Client: The target is a HalOD1 output domain-containing protein from an unclassified Halogeometricum.

Target sequence: MSDNHSTATPSPRTSSENIMYEIVATVAEAKGCDPTSLRPIAEVMNTEAVETVLSNPEVSISLGFEYEGGLVRVSEAGVEYEVTDE

Starting nanobody, numbered sequentially: QVQLVESGGGSVQAGGSLRLSCAASGYTDSIKTYGWFRQAPGKEREGVAALSVRRGTTYYADSVKGRFTVSLDNAKNTVYLQMNSLKPEDTALYYCAAKSFVSLSGSAFNNMQYWGQGTQVTVSA

Here is the predicted structure of the unmutated complex.
Amino acid sequence: MSDNHSTATPSPRTSSENIMYEIVATVAEAKGCDPTSLRPIAEVMNTEAVETVLSNPEVSISLGFEYEGGLVRVSEAGVEYEVTDE
Amino acid sequence: QVQLVESGGGSVQAGGSLRLSCAASGYTDSIKTYGWFRQAPGKEREGVAALSVRRGTTYYADSVKGRFTVSLDNAKNTVYLQMNSLKPEDTALYYCAAKSFVSLSGSAFNNMQYWGQGTQVTVSA
């Protein structure tokens, strides 16, 4: 709400709800299913800790983890998902 | 390996239409995202339209929304860009690109792995 300055270029991942939602949405898109059918992301990782690590705008951080039979990558380029065992 | 070959470029007057094609060959089952990019002389390459293979979800640059349509014939491994209401500003070398990853919205244009040679589109006033 108060952080809604949309004139900026793609912003770093600073909100826990935004990045975790984007991960789940990206994976659901890749698998062709509803996001609610996926394993809850909080069962895969400590979401608060991950959001804290990613919130530092002074450090370029990328991370990867397995989720729903594929690999999630999070970086300044956004969220990417690659299915590895399908 | 994946190869991408564009066709359908040409010259057209402003207000006209063109349809670009991009034929994919090789390990095409691995492709999850197709994109169209363009590069005008003296400018950086920019994303124009992207399509997620599984659901057919599309994303467009603001400059082309409502005028361009990306589509896929998955049986032929061919992605299309229908360009209507063309403007001189659309003049550019148009590239087809693909990747084995899924991303949403503007991120769909990031980290493309395979690129075609490009096809020229020229729109005269």

Consultant: All structures and binding effects here are predictions rather than measurements, and may be mistaken.

Client: Round one makes K99R and N111Y in the binder's CDR3. Lys99 grazes the target's Glu80, while Asn111 lies against it and hydrogen-bonds to it. What happens?

Consultant: Predicted binding is much weaker, with no reliable placement on the target. A bulky ring may not reproduce the asparagine's hydrogen bond, though either mutation could be responsible. The starting design remains the baseline.

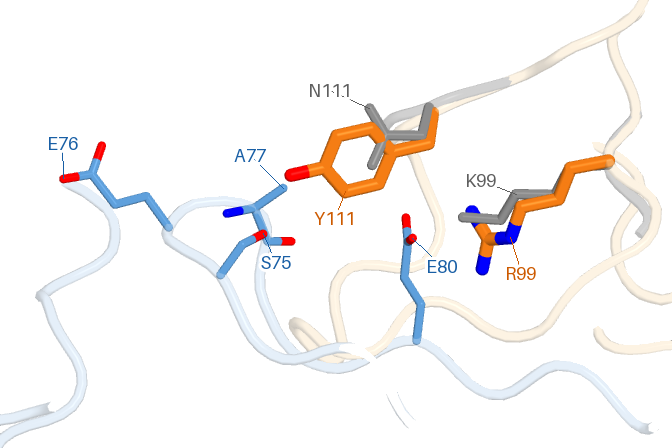
K99R and N111Y overlaid near the target's Ala77 and Glu80, with old side chains gray, new ones orange and target residues blue. Each close-up shows one of several predicted models, with close polar atoms joined by dashes; the text goes by what most predictions agree on, which may be fewer bonds.

Client: What about R55G with N111R? Arg55, in CDR2, rests against the target's Glu29 and Gly32, and Asn111 bonds to Glu80.

Consultant: This is a better predicted binder and becomes the baseline. Gly55 makes a backbone-to-backbone hydrogen bond with Glu29, and Arg111 forms a salt bridge with Glu80. The binder's Ser100 also gains a bond to Glu82, while its Asn110 loses hold of Ala77. Closer backbone approach and charge pairing could both contribute.

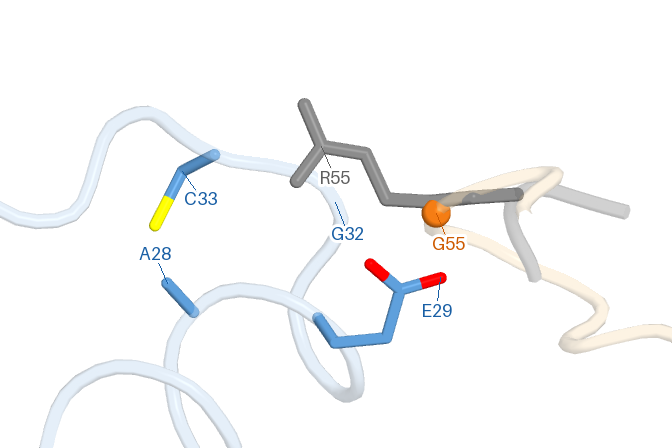
R55G beside the target's Glu29 and Gly32.

Client: Next come V102A and S103P in CDR3. Val102 touches the target's Glu29 and Ala30 and pairs backbones with Tyr81. Ser103 only brushes Thr26, Val79 and Glu80.

Consultant: Predicted binding is far weaker, and the pose is uncertain. Alanine offers less nonpolar surface, and proline restricts the backbone next to the pairing with the target's strand. Either could unseat the loop, so both are dropped.

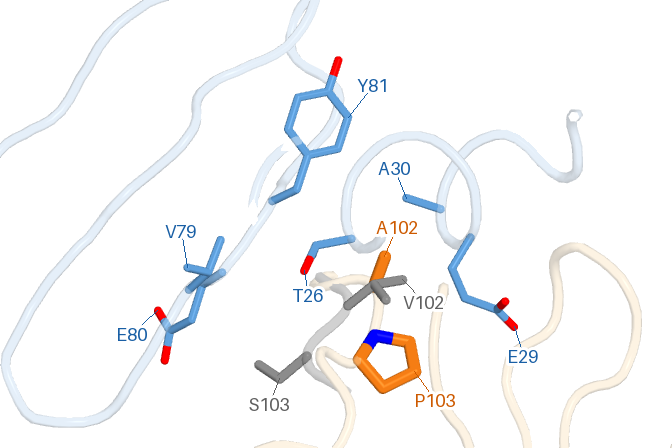
V102A and S103P overlaid near the target's Ala30, Val79 and Tyr81.

Client: And G55L with L104R? Gly55 has its backbone bond to Glu29, and Leu104, in CDR3, sits against Ala25, Thr26 and Glu29 on the target's helix.

Consultant: The result is a much poorer predicted binder with no dependable pose, so the baseline stays. Arginine puts a charge where leucine covered the helix, which may be costly despite the nearby glutamates. Leu55 might also disturb the CDR2 turn.

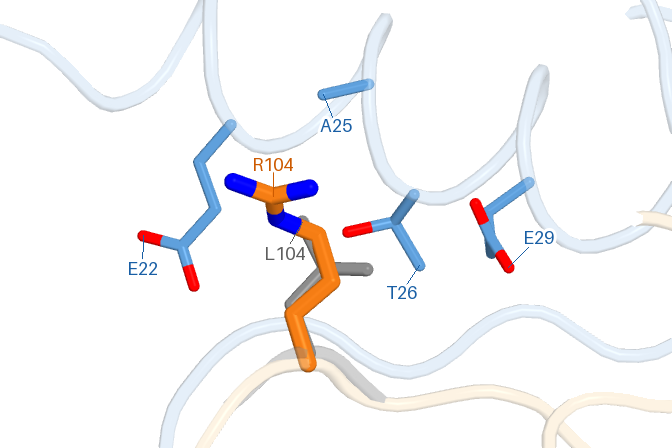
L104R overlaid near the target's Ala25, Thr26 and Glu29.

Client: Round five pairs V102Y with L104S. Both old side chains lie on that helix, and Val102 also bonds to Tyr81.

Consultant: Predicted binding is much weaker, and neither is kept. The pose shifts: Tyr102 retains Ala30 and the Tyr81 bond, but Ser104 leaves the helix to hydrogen-bond with Val79. The bonds from Gly55 to Glu29 and Ser100 to Glu82 disappear. New polar contacts apparently cannot replace the original nonpolar fit.

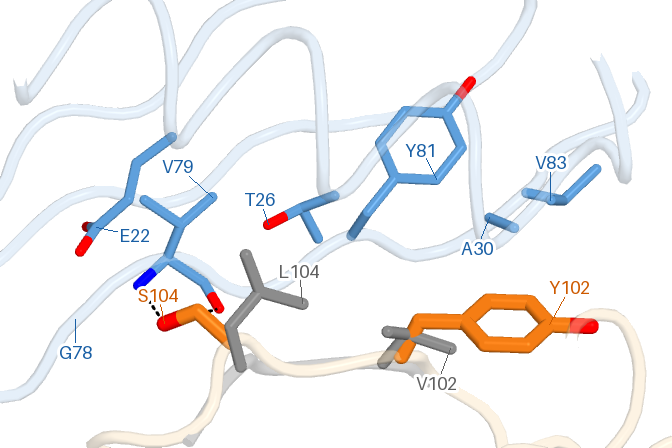
V102Y and L104S overlaid near the target's Ala30, Val79 and Tyr81.

Client: How about S100T and N110R, both in CDR3? Ser100 hydrogen-bonds to the target's Glu82, and Asn110 hardly reaches Ala77.

Consultant: Predicted binding is stronger, making this the new baseline. Thr100 preserves the bond to Glu82, and Arg110 settles against Ala77. Threonine may steady the loop while keeping a hydroxyl, and arginine brings reach and positive charge to an acidic target. Their shares cannot be separated.

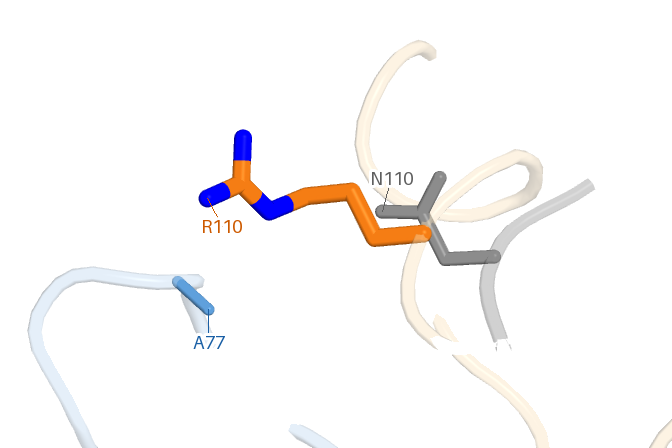
N110R beside the target's Ala77.

Client: Then R54W and T100K. Arg54, in CDR2, lies along the target's Ala30 and Lys31 and forms a salt bridge with Glu86. Thr100 bonds to Glu82.

Consultant: That gives a far poorer predicted binder, which is set aside. Trp54 only skims Glu29 through Gly32, without the salt bridge, and Lys100 makes just faint contact with Glu82. Opposite charge alone seems insufficient where a short hydroxyl side chain was well placed.

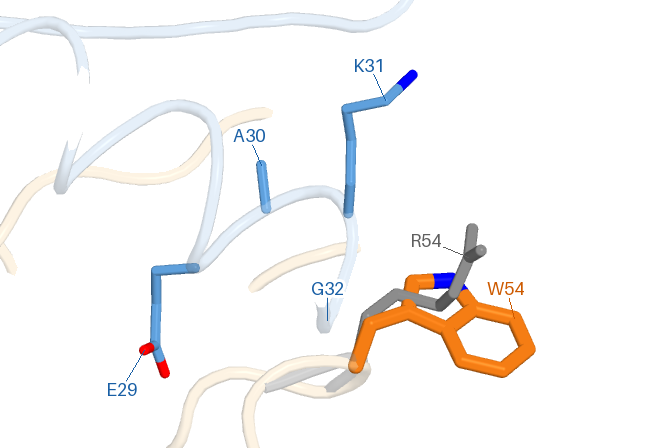
R54W overlaid near the target's Glu29, Ala30, Lys31 and Gly32.

Client: Round eight tries S52R and R111N. Ser52, in CDR2, touches and hydrogen-bonds to the target's Glu29, and Arg111 holds the salt bridge with Glu80.

Consultant: Predicted binding is much weaker, with no trustworthy pose, and the baseline stands. Asparagine cannot make that salt bridge, but it was compatible with the starting interface. That casts suspicion on Arg52, which may be too long for the space beside Glu29.

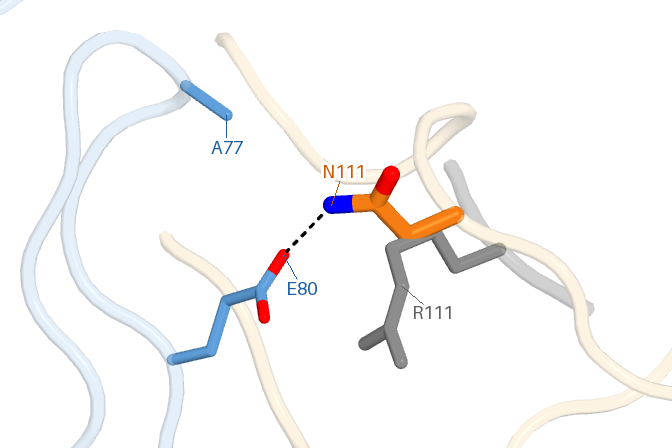
R111N near the target's Ala77 and Glu80.

Client: What do F101R and S103E do? Phe101, in CDR3, lies across the target's Glu80 and Glu82. In this baseline, Ser103 hydrogen-bonds to the backbone of Val79.

Consultant: They make a much poorer predicted binder whose placement is unresolved, so neither carries forward. Arginine gives up the flat ring over the strand, and glutamate puts a longer, negative side chain near the acidic Glu80. Either could explain it.

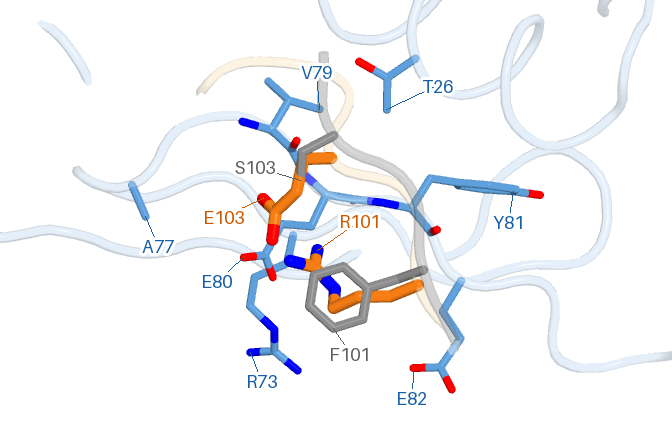
F101R and S103E overlaid near the target's Val79, Glu80 and Glu82.

Client: Now T100N and R110I, where Thr100 bonds to the target's Glu82 and Arg110 leans on Ala77.

Consultant: Predicted binding is weaker, so the baseline holds. Asn100 and Ile110 only graze those partners. The binder's Val102 gains contact with Thr26, but its Arg54 loses the Glu86 salt bridge. The amide may be poorly positioned for Glu82, and isoleucine lacks arginine's reach and charge.

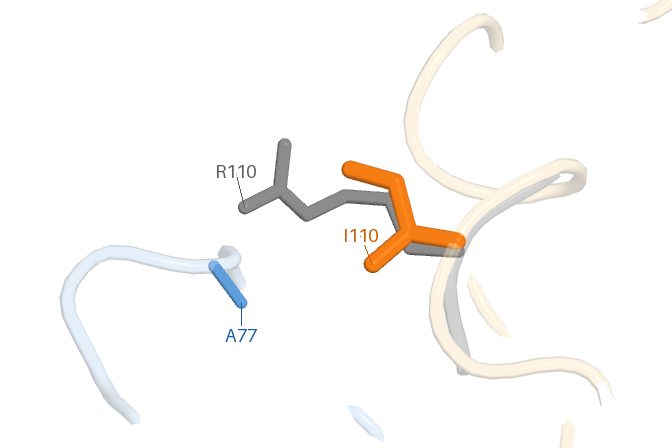
R110I beside the target's Ala77.

Client: Round eleven combines R54T and S103L. Arg54 contacts the target's Ala30, Lys31 and Glu86, and Ser103 bonds to Val79.

Consultant: The variant is a far poorer predicted binder, lacks a credible pose and is discarded. Threonine cannot form the salt bridge, and leucine adds bulk while removing a hydroxyl, so both loops may lose their grip.

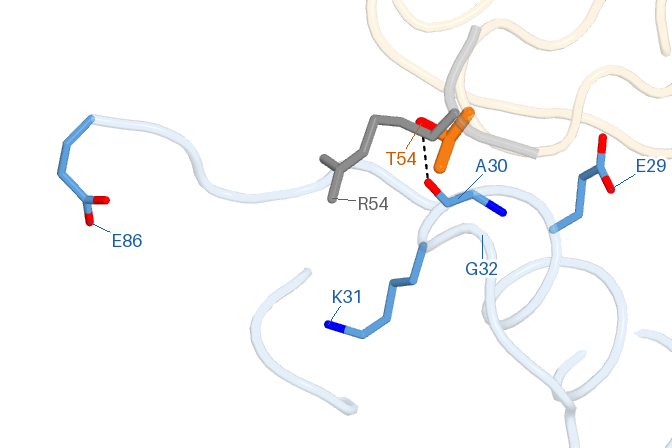
R54T near the target's Ala30, Lys31 and Glu86.

Client: Suppose S103L comes with R54G instead, replacing the same partners of Val79 and Glu86?

Consultant: Again predicted binding is much weaker, the pose is uncertain and the baseline stays. Leu103 is common to both rounds, but so is losing Arg54, so the comparison isolates neither.

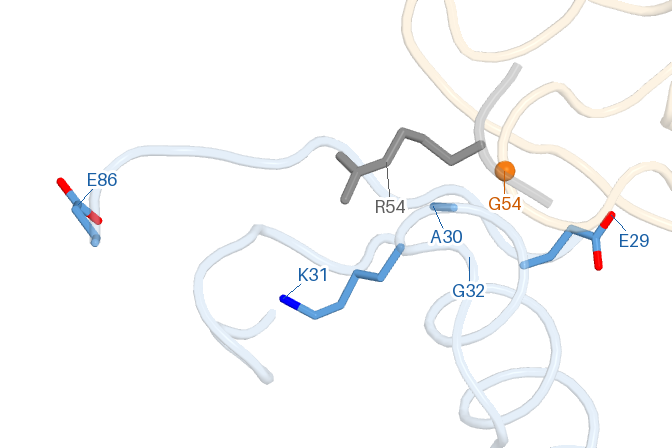
R54G near the target's Ala30, Lys31 and Glu86.

Client: Next are T100S and S107T in CDR3. Thr100 bonds to the target's Glu82, and Ser107 to the backbone of Ala77.

Consultant: Conservative as they look, predicted binding is far weaker, and both are dropped. Ser100 still bonds to Glu82, but Thr107 merely brushes Ala77, and the binder's Ser103 loses its bond to Val79. Since Ser100 served in earlier baselines, the likelier cause is an extra methyl at 107 crowding the loop.

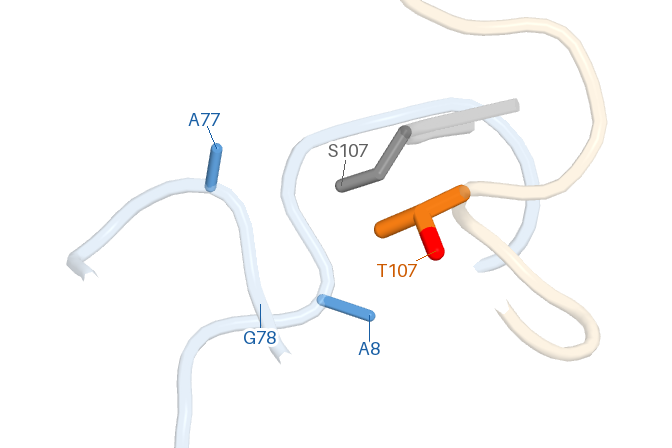
S107T near the target's Ala77 and Gly78.

Client: And V102L with S103T? Val102 touches the target's Glu29 and Ala30 and pairs with Tyr81, while Ser103 bonds to Val79.

Consultant: This is a much poorer predicted binder without a settled pose, so the baseline is unchanged. Each mutation adds just one carbon, which suggests that this stretch fits tightly between helix and strand, though one alone might be responsible.

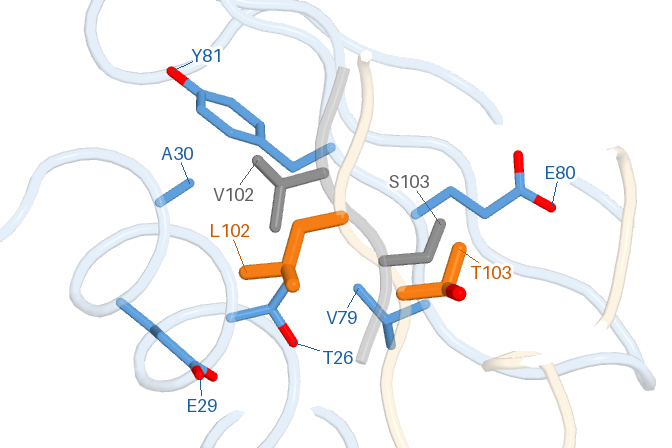
V102L and S103T overlaid near the target's Ala30, Val79 and Tyr81.

Client: Round fifteen makes K32A and S52I. The binder's Lys32, in CDR1, lightly touches the target's Val83 and Glu86. Ser52 hydrogen-bonds to Glu29.

Consultant: Predicted binding is stronger, and this becomes the baseline. Ala32 has no lasting target contact. Ile52 gives up the hydrogen bond but rests against Glu29, which gains a bond from the backbone of the binder's Gly56 and contact with its Thr57. Val102 shifts from Glu29 to Thr26. Isoleucine may cradle the glutamate while the backbone supplies polar partners, although removing Lys32 could also help.

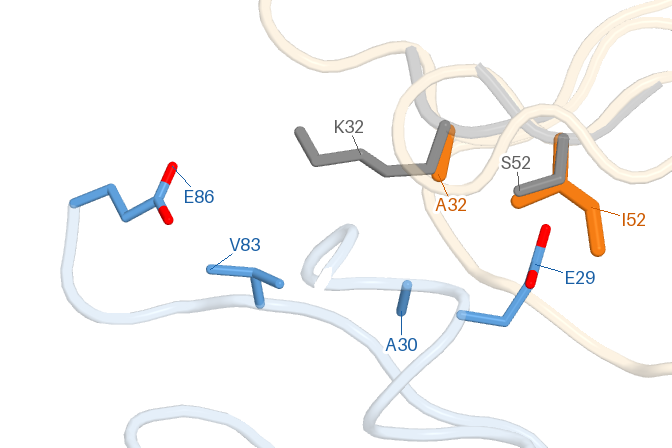
S52I and K32A with the target's Glu29, Ala30, Val83 and Glu86.

Client: What about T57A and F101W? Thr57, in CDR2, lies against the target's Glu29 and bonds to it through both side chain and backbone. Phe101 covers Glu80 and Glu82.

Consultant: Predicted binding is about the same, so the baseline stays. Ala57 keeps the contact and backbone bond but lacks the hydroxyl. Trp101 covers both glutamates and adds a hydrogen bond to Glu80, and the binder's Arg110 gains packing against Ala77. Gains and losses may cancel, or both mutations may matter little.

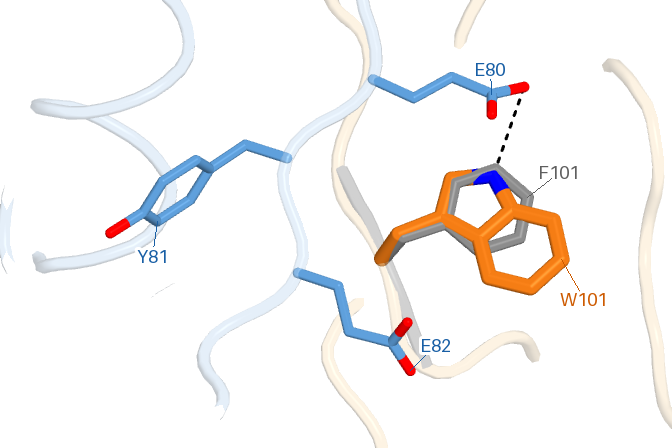
F101W overlaid near the target's Glu80, Tyr81 and Glu82.

Client: Which design is best overall, and what does this target want?

Consultant: The round-fifteen design, carrying K32A, S52I, R55G, S100T, N110R and N111R, is a far better predicted binder than the start, with a confidently modelled interface.

Final sequence: QVQLVESGGGSVQAGGSLRLSCAASGYTDSIATYGWFRQAPGKEREGVAALIVRGGTTYYADSVKGRFTVSLDNAKNTVYLQMNSLKPEDTALYYCAAKTFVSLSGSAFRRMQYWGQGTQVTVSA

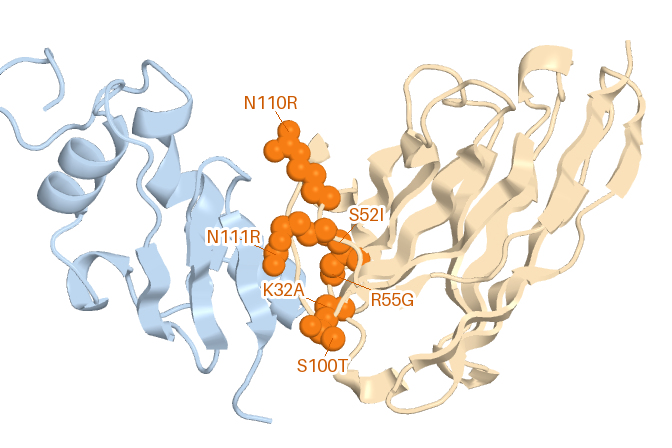
The final complex, with the target pale blue, the binder pale orange and side chains that differ from the start as orange spheres.

Consultant: The predictions favor gripping the target's helix around Glu29 together with its strand from Val79 to Glu82. In CDR2, that means nonpolar Ile52 against Glu29, backbone hydrogen bonds from Gly55, Gly56 and Thr57, and Arg54 reaching Glu86.

In CDR3, they favor a small hydroxyl side chain at 100 for Glu82, an aromatic ring at 101, and Val102 and Leu104 against the helix, with Val102 pairing backbones with Tyr81. Serines at 103 and 107 bond to the backbones of Val79 and Ala77, while arginines at 110 and 111 engage Ala77 and Glu80.

They disfavor resizing or charging positions 102 to 104, branching at 107, removing Arg54, and adding positive charge merely because a glutamate is near. Since every mutation came with a partner, these single-position preferences remain inferences.